# Recognition of a NUMOD4 domain-containing protein by a minibinder

The target is a NUMOD4 domain-containing protein from Yersiniaceae, possibly represented here by a single domain. Its binding site is largely helical, with contributions from adjoining loops and strands. The binder is a helical protein of 66 residues.

Target sequence: MDDLSKMYDVVGYEGLYKISRGGTVISCERIDHGGGHRKEKILKPVIAASGYPVLRLTKNGKNKQHTLHRMLAEVFLPNPENKPQVNHIDGNKQNHELHNLEWCTSSENNLHAVRTGLKQRRFGEKARNIKWSIIATNIKTGKMYTINGLRDMTEMGFHNTCVYACIHGQRKQHKGFTFSKKLIKGE

Starting binder: SFYERLMKMTEEDVLNLSISDQLRAFELFVEEGGPLEDDDEEFIANLTDKQKLNIFYMILEDYYNQ

Predicted complex (target, then binder):
């Protein structure tokens, strides 16, 4: 048997429900709150109005709805930064493959969806042919660093808004650097 | 929701939003823009709406043309 079928306790429902890496959820055999015998059962997700697959789980006589992708992430995806949300990397709300899920902030989740929905060039419209690099110059040393895109900017420890404020002239420096645009193409 | 609408927009759609909604979108970009120190937060808090929009339009241009 491969790892996709191995069953693990659902977080917060230990001994009551289990989940596999493949997204199969079972209700474990037990005597329930009302004294009735509950047989082991594979649970079938329902698609909520949000578009997410959901399941209702019962603990201590109380019933609560959970999204499948969050159940998967809580069991299988490390979250050392305690991020509050789970994002679908490809934007498909029903693709709960673990490599397609990531912990994120609400802001990261919203901007990821904007970026994913807006990557495509429209038919018949040419991209602007002008490409820019941003040059960060350390004020103290004069050393220059090339920033290629918004992700590179944040990975280097800069804040996007503050960098562009410097370029626009609203601010002189950010984190000890000045910033300017350098034309890559057509210069 | 506003976030869901924003997720589906083109650059042209964003530029056609009301000024109020463009400023809301700017605040989202601030939240996603990287680490902020106290002086950075003070600087952003003191921007006028016009200054925010000017910065926002520069970010949009690079965002959609990368």
């Amino acid at each position: 048997m491969d790892d996709l079928s191995k069953m693990y306790d659902v977080v917060g429902y230990e001994g009551l429900y289990k989940i596999s890496r493949g997204g199969t959820v079972i209700s474990c055999e037990r005597i329930d709150h009302g004294g009735g015998h509950r047989k082991e059962k594979i649970l079938k997700p329902v698609i909520a109005a949000s578009g997410y697959p959901v399941l209702r789980l019962t603990k201590n006589g109380k019933n609560k709805q959970h999204t499948l992708h969050r159940m998967l992430a809580e069991v299988f995806l490390p979250n050392p930064e305690n991020k509050p949300q789970v994002n679908h990397i490809d934007g498909n709300k029903q693709n709960h493959e673990l490599h397609n899920l990531e912990w994120c902030t609400s802001s990261e989740n919203n901007l990821h969806a904007v970026r994913t929905g807006l990557k495509q060039r429209r038919f018949g419209e040419k991209a602007r042919n002008i490409k820019w690099s941003i040059i960060a110059t350390n004020i103290k040393t004069g050393k220059m660093y090339t920033i290629n895109g918004l992700r590179d900017m944040t990975e280097m420890g800069f804040h996007n808004t503050c960098v562009y404020a410097c370029i626009h002239g609203q601010r002189k420096q950010h984190k000890g650097f000045t910033f300017s645009k350098k034309l890559i193409k057509g210069e | 929701s506003f976030y869901e609408r924003l997720m589906k927009m083109t650059e042209e759609d964003v530029l056609n939003l009301s000024i109020s909604d463009q400023l809301r979108a700017f605040e989202l970009f601030v939240e996603e823009g990287g680490p902020l120190e106290d002086d950075d937060e003070e600087f952003i808090a003191n921007l006028t709406d016009k200054q925010k929009l000017n910065i926002f339009y520069m970010i949009l241009e690079d965002y959609y043309n990368q």

One part of the site runs from Leu111 to Lys126 and mixes aliphatic and basic side chains. Another runs from His159 to Lys175 and is rich in histidines and other polar groups. Every target residue discussed is numbered above 100, so lower numbers belong to the binder.

All structures and outcomes are computed, not measured by experiment. Each variant is compared with its parent, the best design up to that point.

## 1. Met9→Gln and Tyr63→Glu

Met9→Gln with Tyr63→Glu leaves predicted engagement of the target about the same. Met9 only grazes target Leu118, and Gln9 has no lasting contact. Glu63 still packs against Leu150 but loses the tyrosine's packing and hydrogen bond with Arg115. The binder shifts and gains polar contacts, including a salt bridge from Glu11 to Arg122, which may compensate. The starting design remains the parent.

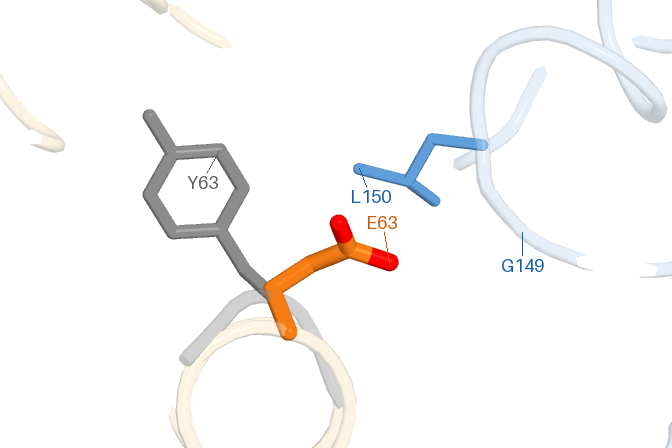
Tyr63→Glu near target Gly149 and Leu150, with the old side chain in gray, the new one in orange and target residues in blue. Throughout, dashed lines are the polar contacts of just the one model drawn; the description keeps to bonds found in a majority of the models.

## 2. Lys8→Ala and Gly33→Glu

With Lys8→Ala and Gly33→Glu, modelled binding drops. Position 8 loses only a glancing contact. Gly33, in helix 3, forms a backbone-to-backbone hydrogen bond with target Asn160. Glu33 instead bonds to His159, Asn160 and Thr161, but the pose moves and Val30 loses hold of His159. A side chain here may disturb a close backbone fit, although the substitutions are not tested separately.

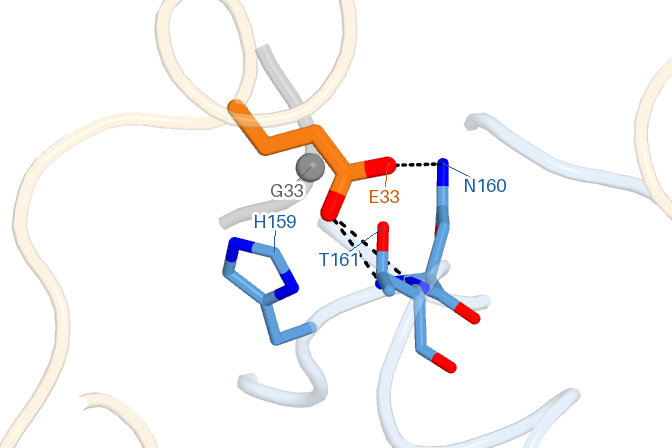
Gly33→Glu with target His159, Asn160 and Thr161.

## 3. Phe43→Asp

Phe43→Asp reduces predicted engagement relative to the parent. Phe43, in helix 4, lies against target Ala165, Gln170 and Arg171. The variant has no reliable pose, so its contacts are unknown. A short, charged side chain probably cannot replace that nonpolar packing, even beside an arginine.

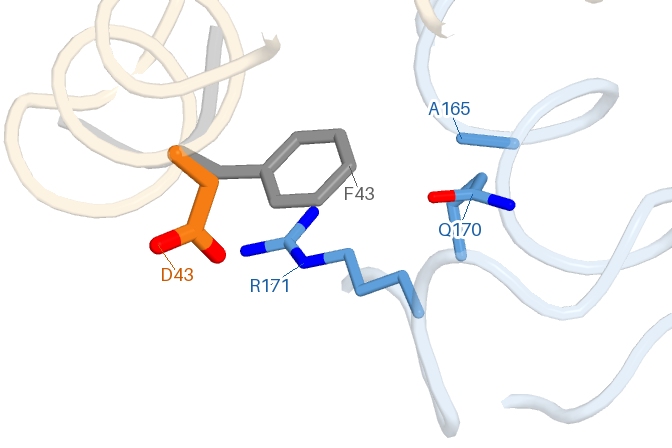
Phe43→Asp, overlaid on the parent's pose, with target Ala165, Gln170 and Arg171.

## 4. Glu37→Tyr

The Glu37→Tyr variant shows a loss in predicted affinity. Glu37, in a binder loop, scarcely reaches target Lys175, whereas the tyrosine packs against it in a shifted pose. The added contact does not explain the loss; removing a negative charge near the lysine may contribute.

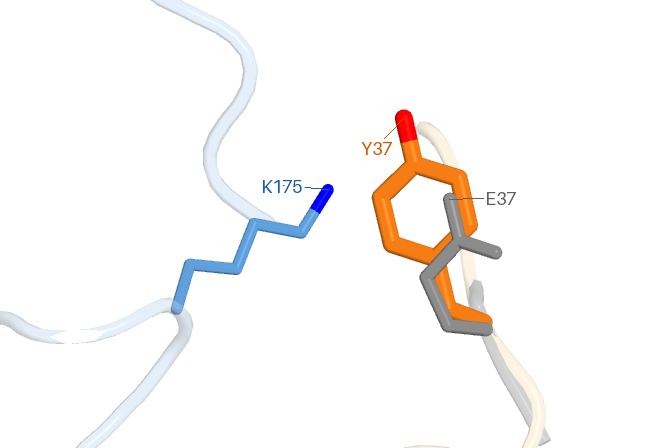
Glu37→Tyr with target Lys175.

## 5. Leu36→Val and Phe43→Leu

The computed outcome of Leu36→Val with Phe43→Leu is a loss. Val36 still packs on target His159. Leu43 keeps Gln170 and Arg171 but exchanges Ala165 for Cys162. As the binder shifts, it gains the Glu11–Arg122 salt bridge, while Val30 stops packing on His159 and Ile55 on Thr161. This comparison cannot assign the loss to either substitution.

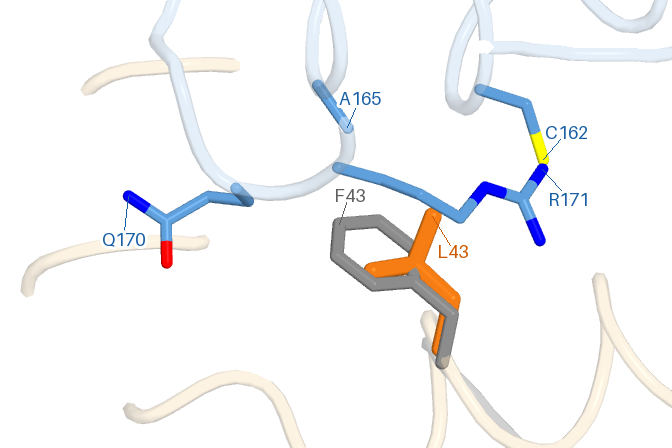
Phe43→Leu with target Cys162, Ala165, Gln170 and Arg171.

## 6. Asp39→Asn and Asp40→Met

With Asp39→Asn and Asp40→Met, modelled binding falls steeply. In the parent, both helix 4 aspartates form salt bridges with target Arg171, and Asp40 also packs on Cys162 and hydrogen-bonds to His174. The neutral pair cannot be placed with confidence. The acids probably act as an anchor, though their separate shares are unknown.

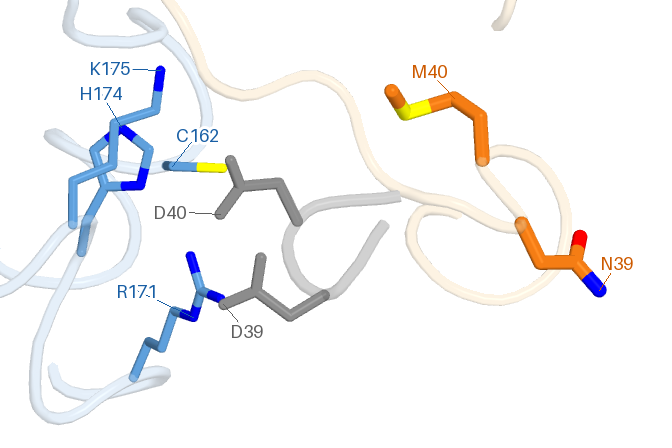
Asp39→Asn and Asp40→Met, overlaid on the parent's pose, with target Cys162, Arg171, His174 and Lys175.

## 7. Glu11→Gln

Glu11→Gln gives predicted engagement comparable to the parent's. The pose moves, but neither side chain at this helix 2 position makes a persistent target contact. The charge appears dispensable in this parent, which is kept.

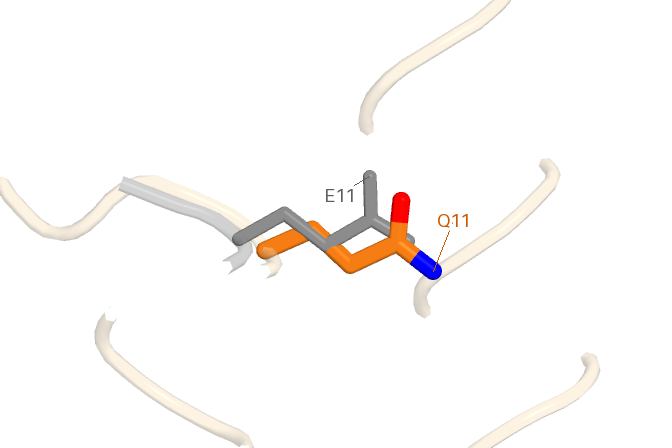
Close-up of Glu11→Gln, with no target residue near enough to draw.

## 8. Leu28→Met and Phe43→Thr

The variant carrying Leu28→Met and Phe43→Thr loses predicted affinity. Position 28 gives up a marginal contact with target Leu111. Thr43 packs against and hydrogen-bonds to Arg171, but no longer covers Ala165 or Gln170, and the binder shifts much as in variant 5. Threonine may be too small and polar for this patch, although Met28 could share responsibility.

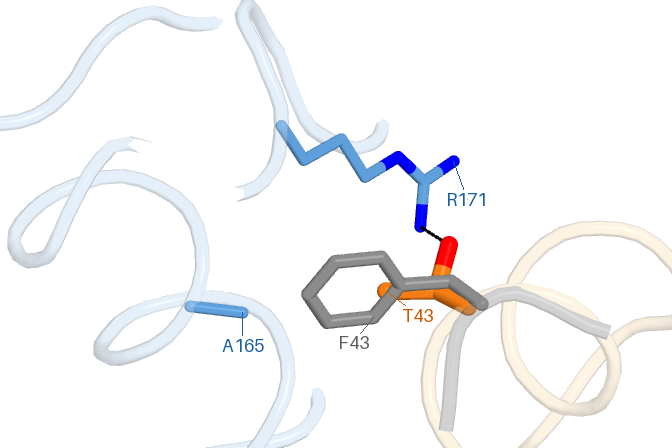
Phe43→Thr with target Ala165 and Arg171.

## 9. Gly33→Ala and Gln51→Leu

For Gly33→Ala with Gln51→Leu, the predicted outcome is a large loss. In the parent, Gly33 bonds to the backbone of target Asn160 and Gln51, in helix 5, rests against Gln170. No dependable pose emerges for the variant. As in variant 2, crowding at position 33 is plausible, but so is the cost of removing a polar group beside Gln170.

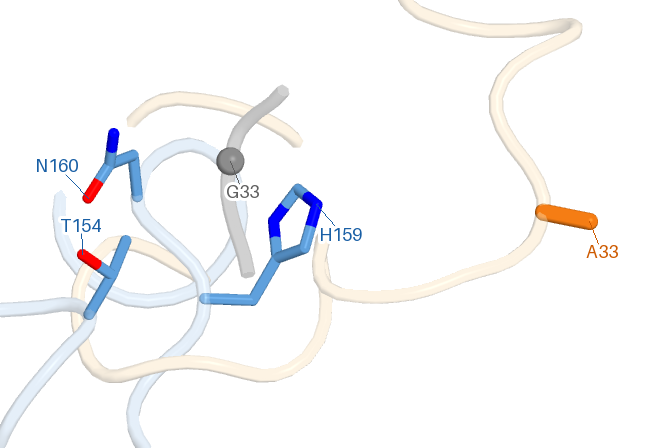
Gly33→Ala, overlaid on the parent's pose, with target Thr154, His159 and Asn160.

## 10. Asn54→Glu

With Asn54→Glu, modelled binding rises. Asn54, in helix 5, only packs against target His168. The longer glutamate retains that packing and adds hydrogen bonds to His168 and Gln170, suggesting that reach and a good acceptor suit this spot. The pose also shifts, bringing Glu11 to Arg122 and Leu15 to Arg115 and Leu118. Those contacts also arise in variants 5 and 8, so the new hydrogen bonds are the likelier explanation. This variant becomes the parent.

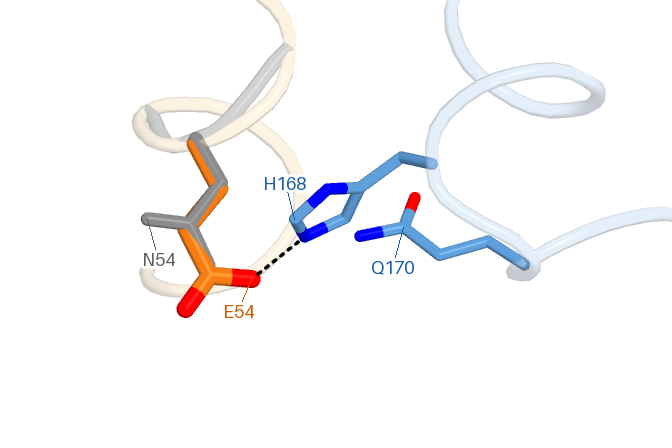
Asn54→Glu with target His168 and Gln170.

## 11. Val30→His and Gly34→Gln

Together, Val30→His and Gly34→Gln reduce predicted engagement. His30 keeps the contacts with target His159 but replaces packing on Thr161 with a hydrogen bond. Gln34 packs on Thr154 and bonds to its backbone, where glycine merely brushes the surface. Elsewhere, Glu11 and Glu12 leave Phe123, and Leu15 leaves Leu118. The added polar contacts may not repay the lost packing.

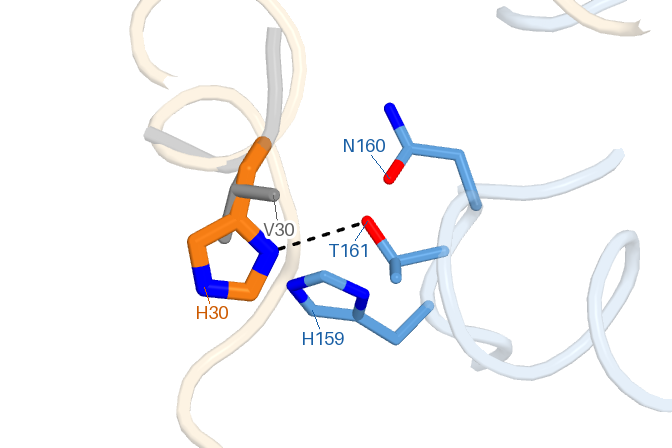
Val30→His with target His159, Asn160 and Thr161.

## 12. Leu15→Tyr and Gln22→Asp

The Leu15→Tyr, Gln22→Asp variant has lower predicted affinity. Leu15, in helix 2, packs against target Arg115, Leu118 and Lys119 and bonds to Arg115 through its backbone. Tyr15 keeps none of these contacts. Asp22 trades a faint contact with Arg115 for a hydrogen bond to Ser107, but the shifted binder loses the Glu11–Arg122 salt bridge. Disengagement of helix 2 is a likely cause, whichever substitution drives it.

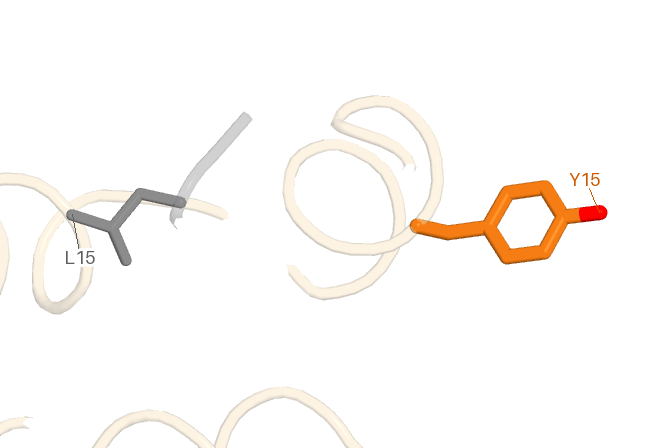
Close-up of Leu15→Tyr, with no target residue within drawing range.

## 13. Leu36→Met and Tyr57→Trp

The computed outcome of Leu36→Met with Tyr57→Trp is an improvement. Met36 packs on target His159, as leucine does. In helix 5, Tyr57 covers Val114, Arg115 and Leu118, while Trp57 leaves Val114 and extends to Lys119 and Arg122. A broad indole suits both leucine and the long carbon chains of basic residues. Nearby packing rearranges, with Ile19 meeting Arg115 and Asp49 meeting Leu111. The contacts point toward tryptophan, but its effect is not isolated. Both substitutions pass into the new parent.

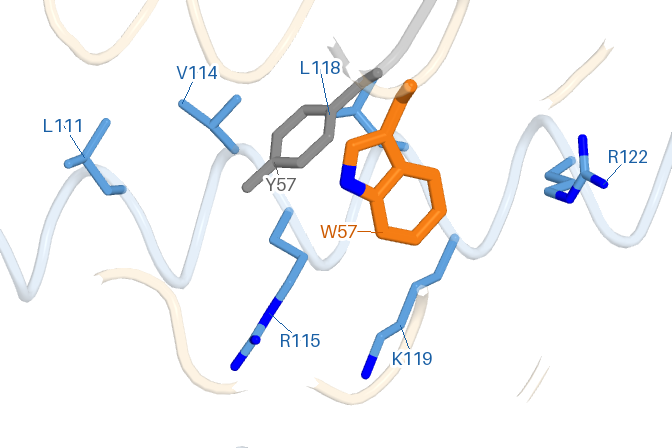
Tyr57→Trp with target Leu111, Val114, Arg115, Leu118, Lys119 and Arg122.

## 14. Lys50→Glu

With Lys50→Glu, modelled binding holds steady. Lys50, in helix 5, packs on target Val114, whereas the glutamate packs on Leu111 and hydrogen-bonds to Ser107. Glu11 and Glu12 regain Phe123 while Ile19 loses packing. These exchanges appear to balance, and the parent is unchanged.

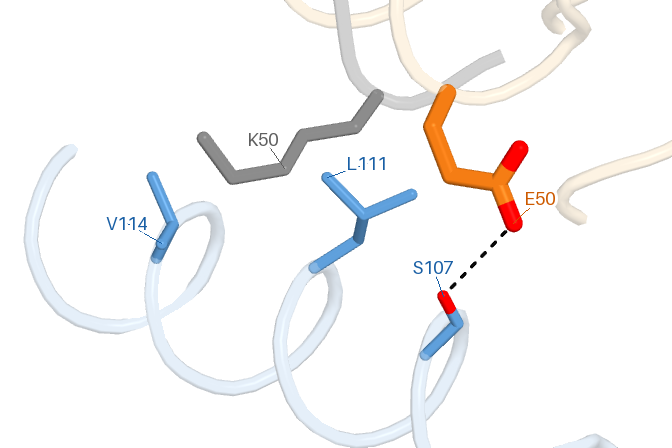
Lys50→Glu with target Ser107, Leu111 and Val114.

## 15. Leu17→Trp and Tyr63→Leu

Leu17→Trp with Tyr63→Leu yields predicted engagement similar to the parent's. Loop residue 17 bonds to target Arg115 through its backbone, which tryptophan does equally well. Leu63 retains only a trace of the tyrosine's contact with Leu150, and the target's Lys181 switches salt-bridge partner from Glu61 to Asp62. Together with variant 1, this suggests that position 63 is tolerant. Neither substitution is kept.

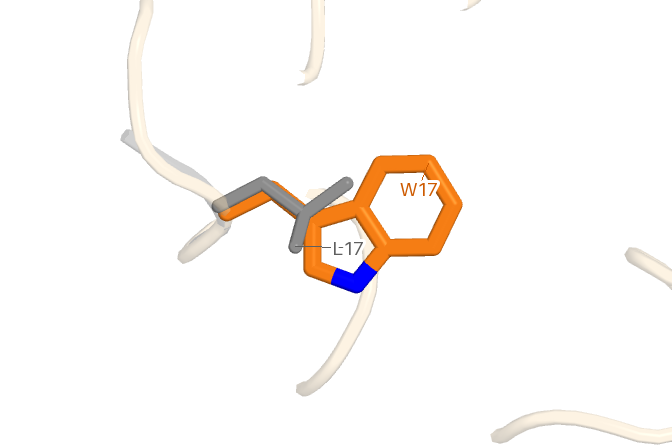
Close-up of Leu17→Trp, with no target residue close enough to show.

## 16. Gly34→Glu and Asp40→Arg

The variant with Gly34→Glu and Asp40→Arg shows a large loss in predicted affinity. In the parent, Gly34 skims target Thr154, Phe158 and His159, and Asp40 pairs with Arg171. The variant's placement is too uncertain to read contacts from. Arg40 would set like charges together, and Glu34 may crowd the loop; either could contribute.

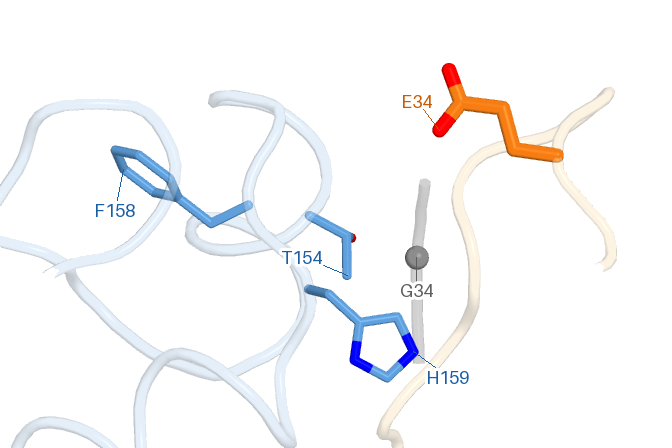
Gly34→Glu, overlaid on the parent's pose, with target Thr154, Phe158 and His159.

## 17. Trp57→Arg

The predicted outcome of Trp57→Arg is a loss. The indole's packing on target Arg115, Leu118, Lys119 and Arg122 disappears, and arginine finds no stable partner. The binder shifts, gaining contacts with Gln170 but losing the Glu11–Arg122 and Leu17–Arg115 links. This basic surface appears to favor a neutral ring over another positive charge.

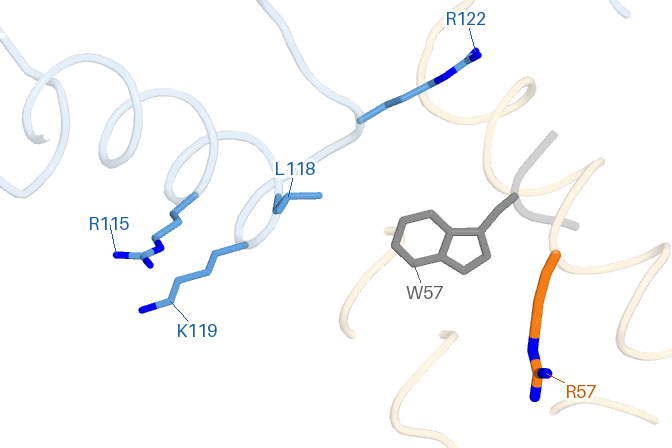
Trp57→Arg with target Arg115, Leu118, Lys119 and Arg122.

## 18. Phe43→Leu and Lys50→Glu

With Phe43→Leu and Lys50→Glu, modelled binding rises. Leu43 packs on target Ala165, Gln170 and Arg171, like the phenylalanine, and Glu50 packs on Val114, like the lysine. Pro35 and Ile44 actually lose contacts, so the contacts do not explain the gain. Lys50→Glu alone makes little difference in this parent, which implicates leucine or the combination. The contrast with variant 5 may reflect Val36 there, or the different parent. Both substitutions are retained.

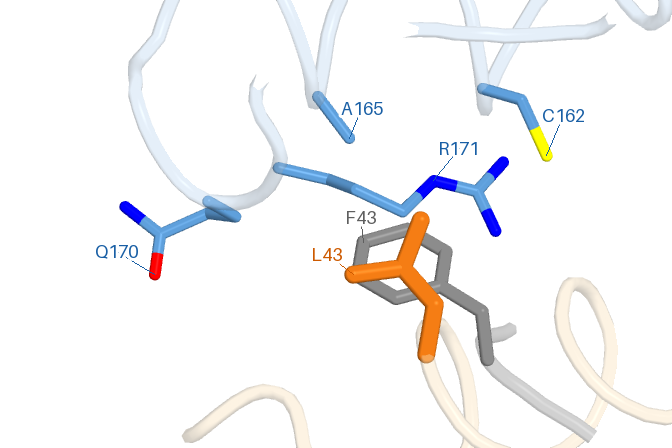
Phe43→Leu with target Cys162, Ala165, Gln170 and Arg171.

## What the target favors

The best design is variant 18, which carries Leu36→Met, Phe43→Leu, Lys50→Glu, Asn54→Glu and Tyr57→Trp. Its predicted binding is far better than that of the starting design, and its interface is modelled with confidence.

Final binder: SFYERLMKMTEEDVLNLSISDQLRAFELFVEEGGPMEDDDEELIANLTDEQKLEIFWMILEDYYNQ

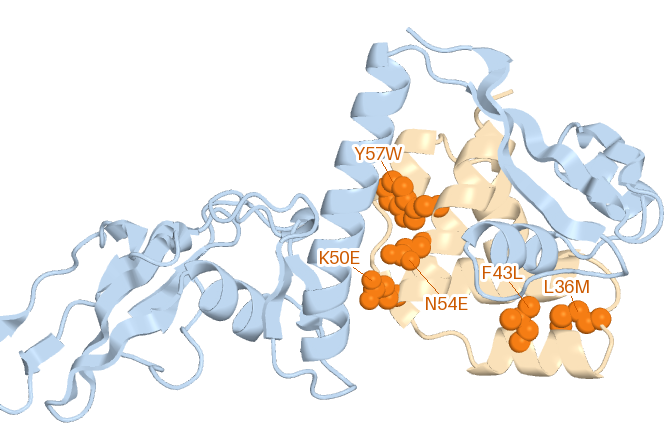
The final complex, with the target in pale blue, the binder in pale orange and side chains that differ from the start as orange spheres.

The predictions favor acidic side chains opposite the target's basic and hydrogen-bonding groups: Asp39 and Asp40 at Arg171, and Glu54 at His168. They favor a large aromatic residue at position 57, across Arg115, Leu118, Lys119 and Arg122, with Leu15 packing nearby. Position 43 is best served by a nonpolar side chain that spans Ala165, Gln170 and Arg171, with leucine preferred in the final context. Val30, Gly33 and Gly34 supply backbone hydrogen bonds to His159 and Asn160, while Met58 and Ile59 cover Tyr164, though these last two positions are not varied.

The predictions disfavor removing the acidic pair, placing a positive charge at position 57, or putting a small polar residue at position 43. Enlarging either glycine also looks unfavorable, although that evidence comes only from paired substitutions. Positions 17 and 63 appear more forgiving. Throughout, an added hydrogen bond or contact seems to help most when the existing packing survives.